Side-chain changes in a minibinder against a Frankiaceae Dps family protein

The target is a ferritin Dps family protein from Frankiaceae.

Target sequence: MSTVRSPLSDEARTTTGEALQAAVVELIDLSLLAKQLHWNVIGHSFRSVHKQLDEVVDVTRAYTDTLAERSVAIGCNPDGQSHTVTTRSPLRGVESGYLPDEKVVRIMTDLLGETSQHMRAHMATTEKADPVTQDVFINLLQEIEEQHWMFQAMS

Starting minibinder: SVFTDADVREFAQAFLDFMAATRGQASEKEREKEFGKKLYLAAFRRWGNEFVTPELKHAVFREAANQ

Modelled complex:
């Protein structure tokens, strides 16, 4: 039993908690993928892509913490262990080694697009269950979709 | 885009009205962020997943600046 009691119904808490848990896992993985690409990018546009990837890392790490804290606040328990991320993340890994900046831009654009669609589903799912959590997803979506658009513009 | 020039003008006017109504209540940056959330919800209710958030936001803010 959680030490924090939620004002939500059991059904609303479960629905909201599942969305938060899925999002925590996905954002942890996206931060790792963005950092992996950040270390390994090469090419003419290195400086801009390298720096933009770290902005993705910053956004995803900040919102991982925000979503996890919201999960606790509604009486759920977030699980961000590396085994859980490996098993449950919906994102595909990236290839190892140096990657040309043009390829890195395409990979990150696709990942951000996928994450955006997943977070939009979480925003929809939480509207009735917990509007306060929906507000967190709206803030996250503005950041993720801005990054998505920035990467598309570098294509 | 699923949104039209008329949609953009509508939301730009809403932005200007919001900023005027909230003057002095918080910083300009905080008030713009709050409007951004309202815009996002309105767009989602109108178009579901078919709109692109930064495209709409940039169009709305550009239109508001022209007024």
């Amino acid at each position: 039993m959680s030490t924090v009691r939620s004002p939500l119904s059991d059904e609303a808490r479960t629905t909201t908690g599942e969305a938060l848990q899925a999002a925590v896992v996905e954002l942890i993985d996206l931060s790792l993928l963005a950092k992996q690409l950040h270390w390994n990018v090469i090419g003419h546009s290195f400086r801009s892509v390298h720096k933009q990837l770290d902005e993705v890392v910053d956004v995803t790490r900040a919102y991982t913490d925000t979503l996890a804290e919201r999960s606790v606040a509604i009486g759920c328990n977030p699980d961000g262990q590396s085994h859980t991320v490996t098993t449950r993340s919906p994102l595909r890994g990236v290839e190892s080694g140096y990657l040309p900046d043009e390829k890195v831009v395409r990979i990150m654009t696709d990942l951000l697009g996928e994450t955006s669609q997943h977070m939009r589903a979480h925003m929809a799912t939480t509207e009735k269950a917990d509007p306060v959590t929906q507000d967190v997803f709206i803030n996250l979506l503005q950041e993720i979709e801005e990054q998505h658009w920035m990467f598309q513009a570098m294509s | 885009s699923v949104f039209t020039d008329a949609d953009v003008r509508e939301f730009a006017q809403a932005f200007l009205d919001f900023m005027a109504a909230t003057r002095g209540q918080a910083s300009e940056k905080e008030r713009e962020k709050e409007f951004g959330k309202k815009l996002y919800l309105a767009a989602f209710r109108r178009w579901g997943n078919e709109f692109v958030t930064p495209e709409l936001k940039h169009a709305v803010f550009r239109e508001a600046a022209n007024q």

All structures and binding outcomes here come from computation, and none has been tested experimentally.

The first design substitutes G to K at position 36, in the binder's second helix, where the glycine only grazes the target's Q142. The change is predicted to impair binding. No reliable bound structure emerges, perhaps because a long lysine is hard to fit where there was no side chain. The starting sequence remains the parent.

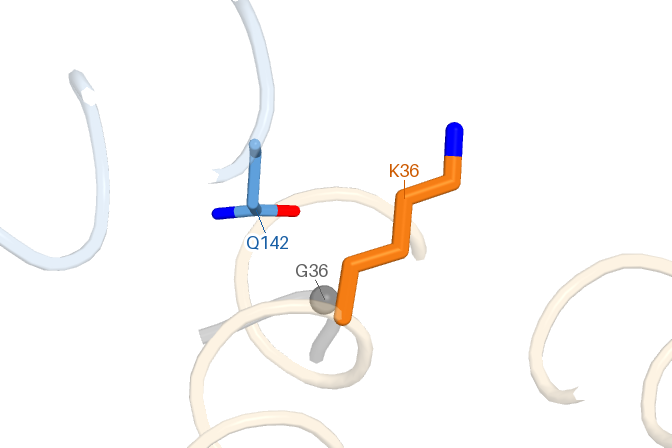
G to K at position 36 near Q142, with the old side chain gray, the new one orange and target residues blue. These views use one predicted model apiece and draw its polar contacts as dashes; only those that persist from model to model count as bonds in the text.

Next come K to N at position 37 and N to F at position 49. K37 lies against the target's D135 and I138 and forms a salt bridge with D135, while N49, in a binder loop, rests on the target's R120 and hydrogen-bonds to it through the backbone. Predicted binding is weaker, with no dependable pose. Asparagine cannot form the salt bridge, but either substitution could be responsible, and neither is kept.

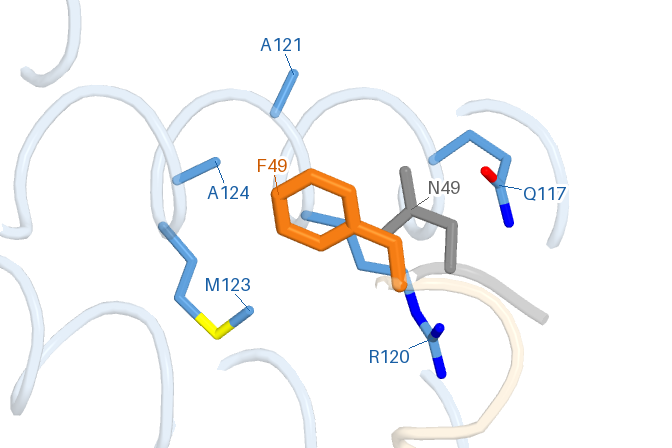
N to F at position 49, overlaid on the earlier pose, with target Q117, R120, A121, M123 and A124.

In the same loop, F51 also leans on the target's R120 and makes a backbone hydrogen bond to it. F to A at position 51 is expected to reduce affinity, and the binder cannot be placed with confidence. Alanine has the same backbone groups, so the ring probably matters, either by covering the arginine or by shaping the loop.

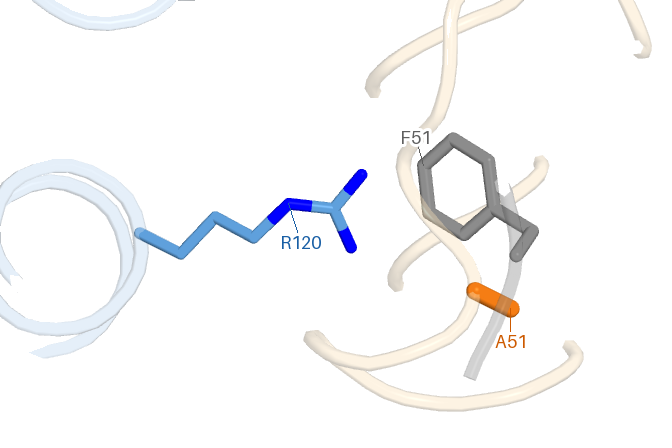
F to A at position 51, overlaid on the earlier pose, beside target R120.

F to W at position 44 alters a second-helix residue that sits against the target's M123 and A124. This design is predicted to bind much more tightly and becomes the parent sequence. W44 touches the same two residues, so the likely gain is that its larger indole ring covers this nonpolar patch more fully.

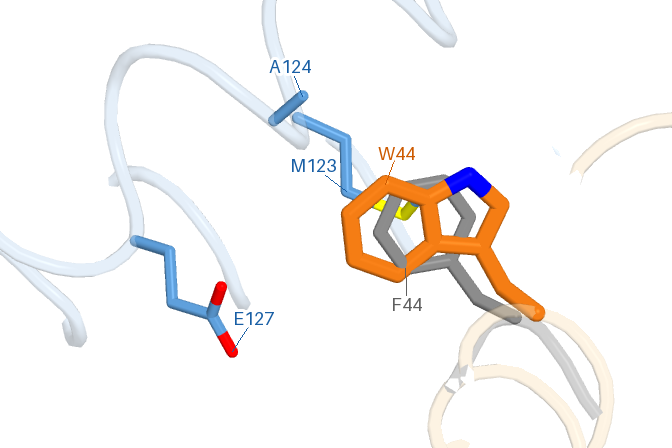
F to W at position 44, with target M123, A124 and E127.

The following design pairs N to S at position 49 with K to M at position 57. In the new parent, N49 retains its backbone hydrogen bond to the target's R120, and K57, in the third helix, just brushes the target's Q142. The pair is predicted to impair binding and is dropped. S49 only skims the target's Q117 and R120, and M57 remains marginal at Q142. The lost hydrogen bond is a plausible cause, though removing the lysine's charge may contribute.

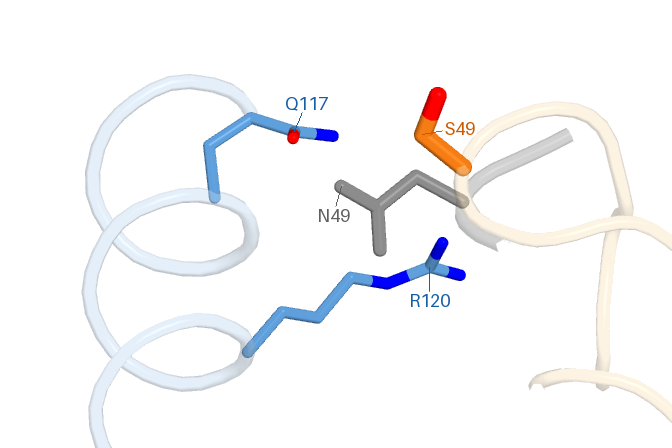
N to S at position 49, with target Q117 and R120.

Y to W at position 40 comes together with L to I at position 41. Y40 hydrogen-bonds to the target's R120 and E145 and nestles among M123, I138, L141, Q142 and E145, while L41 touches the target's I138. Predicted binding is much weaker, and no convincing complex forms. Tryptophan is bulkier and lacks the tyrosine hydroxyl, and isoleucine branches closer to the backbone. Either could spoil a close fit, and the parent stays.

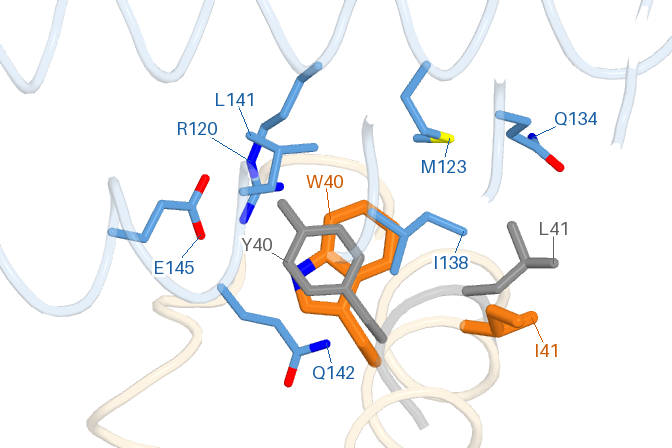
Y to W at position 40 and L to I at position 41, with target R120, M123, Q134, I138, L141, Q142 and E145.

W to Y at position 44 changes the ring lying on the target's M123 and A124. It is expected to reduce affinity sharply and gives no trustworthy pose. Both phenylalanine and tryptophan yield a modelled interface here, so the trouble may be tyrosine's hydroxyl on a nonpolar surface, along with its smaller ring. W44 is retained.

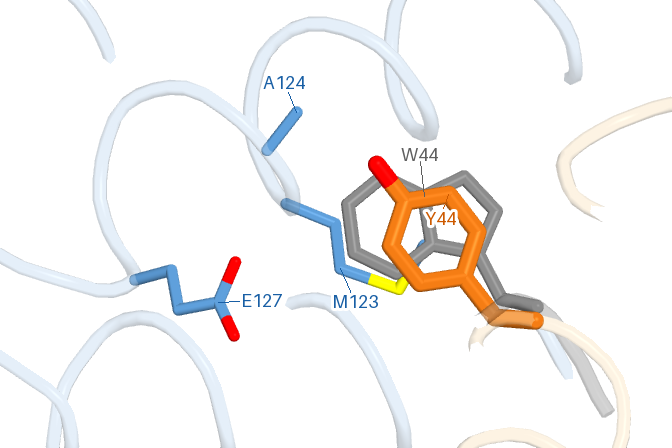
W to Y at position 44, with target M123, A124 and E127.

Another design combines F to K at position 51, the loop contact with the target's R120, and K to Y at position 57, which hardly reaches the target's Q142. It is predicted to bind far more weakly and is set aside, with no clear bound arrangement. Lysine would put a positive charge near the arginine in place of a ring, although the effect of Y57 cannot be separated out.

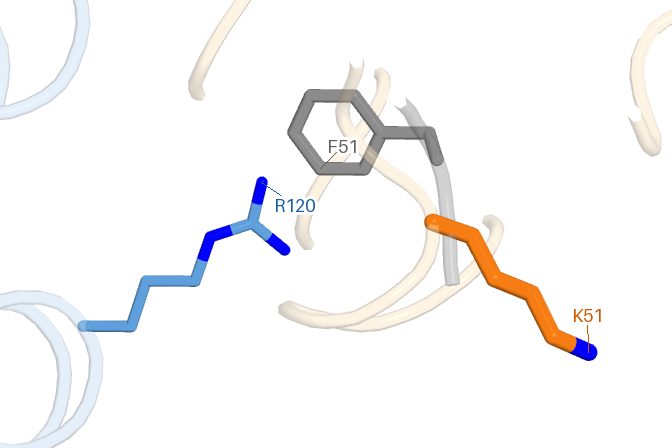
F to K at position 51, overlaid on the earlier pose, beside target R120.

N to T at position 49 and F to D at position 51 replace both loop residues whose backbones bond to the target's R120. Together they are predicted to impair binding severely, leaving the pose unresolved and the parent unchanged. Aspartate might seem a natural partner for arginine, but any attraction apparently fails to make up for the altered loop.

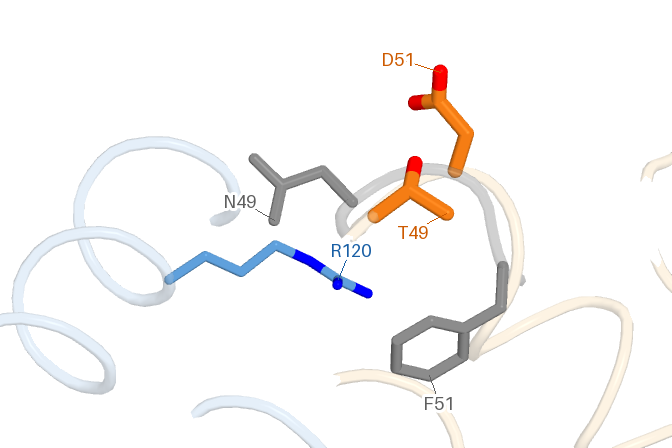
F to D at position 51 and N to T at position 49, beside target R120.

K to Y at position 37 is then paired with P to S at position 54. K37 has its salt bridge to the target's D135 and also touches I138 and N139. P54, early in the third helix, rests on the target's E145, E146 and W149. Predicted binding is far weaker, without a credible pose, so both are discarded. Losing the charge pair or the rigid proline ring could each explain this.

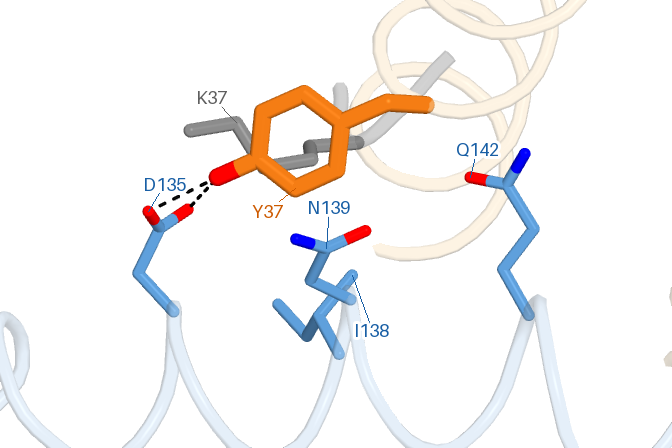
K to Y at position 37, with target D135, I138, N139 and Q142.

F to A at position 51 returns, now in the parent carrying W44, again removing the ring next to the target's R120. It is expected to reduce affinity greatly, and once more no reliable complex appears. The tryptophan evidently cannot compensate for this loss.

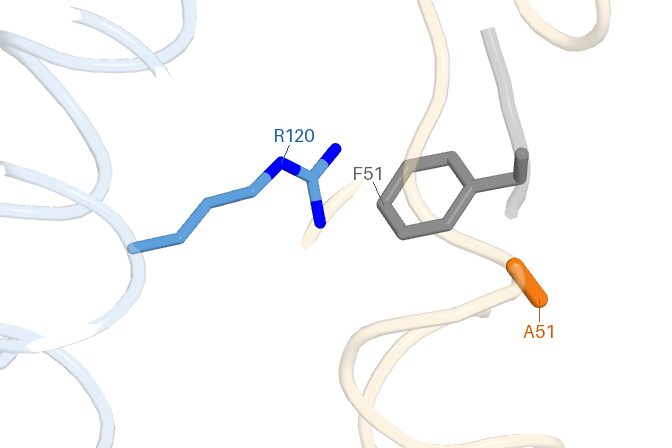
F to A at position 51, beside target R120.

L to Y at position 41 and F to L at position 51 alter the binder's contacts with the target's I138 and R120, respectively. This design is predicted to bind much more weakly and is not kept. Its placement is uncertain. Tyrosine may be too large beside I138, or leucine may be a poor stand-in for a flat aromatic ring.

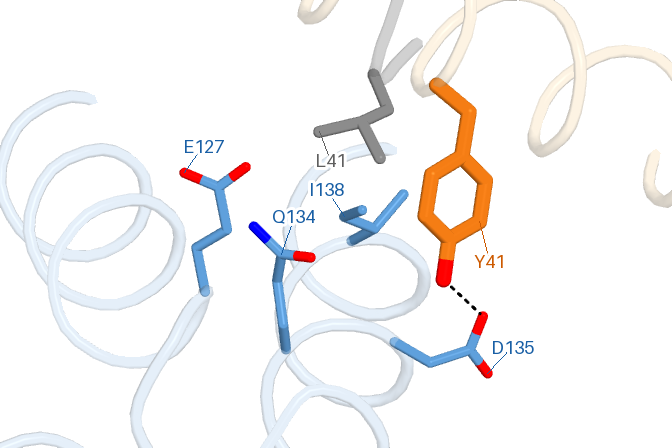
L to Y at position 41, with target E127, Q134, D135 and I138.

In the third helix, T to F at position 53 accompanies H to Y at position 58. T53 touches and hydrogen-bonds to the target's E145, and H58 lies against the target's W149. The pair is expected to enhance affinity greatly, and both pass into the parent sequence. F53 now sits on the target's Q142, while Y58 keeps the W149 contact and adds packing and a hydrogen bond with E146. Broader aromatic coverage seems to outweigh the lost threonine bond, though neither substitution can be credited alone.

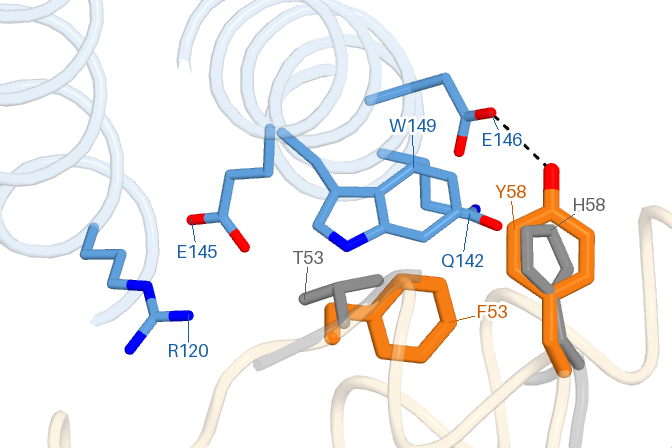
T to F at position 53 and H to Y at position 58, with target R120, Q142, E145, E146 and W149.

F to P at position 53 replaces the side chain now resting on the target's Q142. Predicted binding is much weaker, so F53 stays. P53 contacts the target's E145 instead. The binder's Y40 picks up Q142, its N49 trades the backbone bond to R120 for a hydrogen bond to Q117, and its Y58 no longer rests on E146. This suggests that proline both removes useful surface and shifts the neighboring loop and helix.

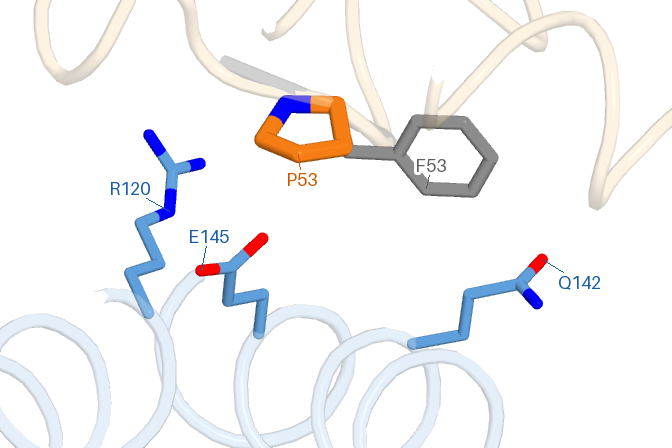
F to P at position 53, with target R120, Q142 and E145.

F to E at position 51 again changes the loop's contact with the target's R120. It is predicted to impair binding strongly and is rejected. E51 touches and hydrogen-bonds to the target's H148 but also sits against the like-charged E145. The backbone bond from N49 to R120 disappears as one from the binder's G48 forms, and P54 slides from E145 to E146. Charge repulsion probably adds to the cost of losing the ring.

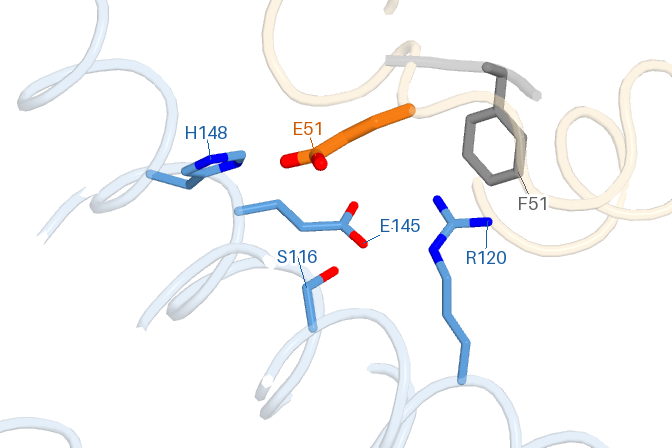
F to E at position 51, with target S116, R120, E145 and H148.

P to L at position 54 is combined with E to V at position 55. P54 lies on the target's E145 and W149, which E55 scarcely reaches. The design is predicted to bind far more weakly, has no dependable pose and is dropped. Proline may help start the third helix while fitting against the tryptophan, but valine's low helix propensity could also matter.

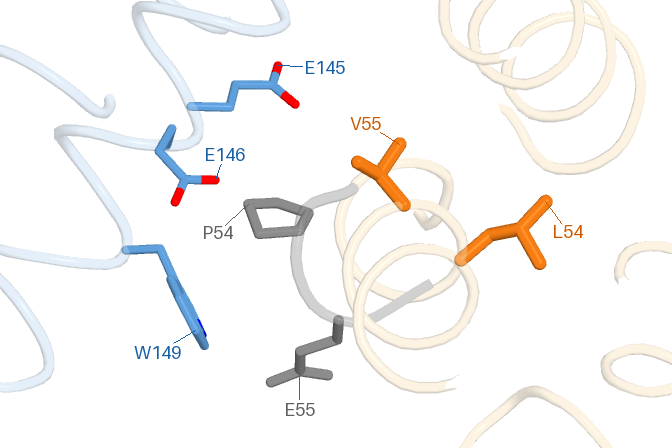
P to L at position 54 and E to V at position 55, overlaid on the earlier pose, with target E145, E146 and W149.

The best design overall carries W44, F53 and Y58. It has a confidently modelled interface and is predicted to bind much more tightly than the starting minibinder.

Final sequence: SVFTDADVREFAQAFLDFMAATRGQASEKEREKEFGKKLYLAAWRRWGNEFVFPELKYAVFREAANQ

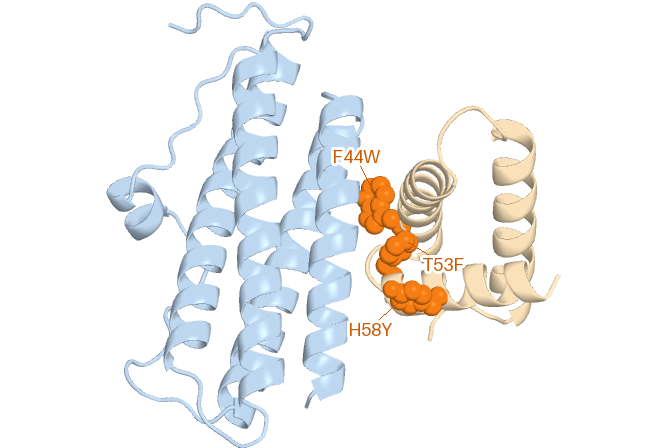
The final complex, with the target pale blue, the binder pale orange and side chains that differ from the start as orange spheres.

For this target, the predictions favor aromatic side chains matched to each site: tryptophan at binder position 44 over M123 and A124, phenylalanine at 51 against R120, and F53 with Y58 along Q142, E146 and W149. They also favor keeping Y40 bonded to R120 and E145, L41 on I138, N49 in the loop and P54 against W149, although these four were only changed in pairs. In the final model, the binder's K37, R45 and K57 form salt bridges with the target's D135, E127 and E146, so positive charge appears to suit those positions.

The predictions argue against lysine at 36, tyrosine at 44 and proline at 53. They most consistently disfavor replacing F51, since every design with a small, aliphatic or charged residue there has weaker predicted binding.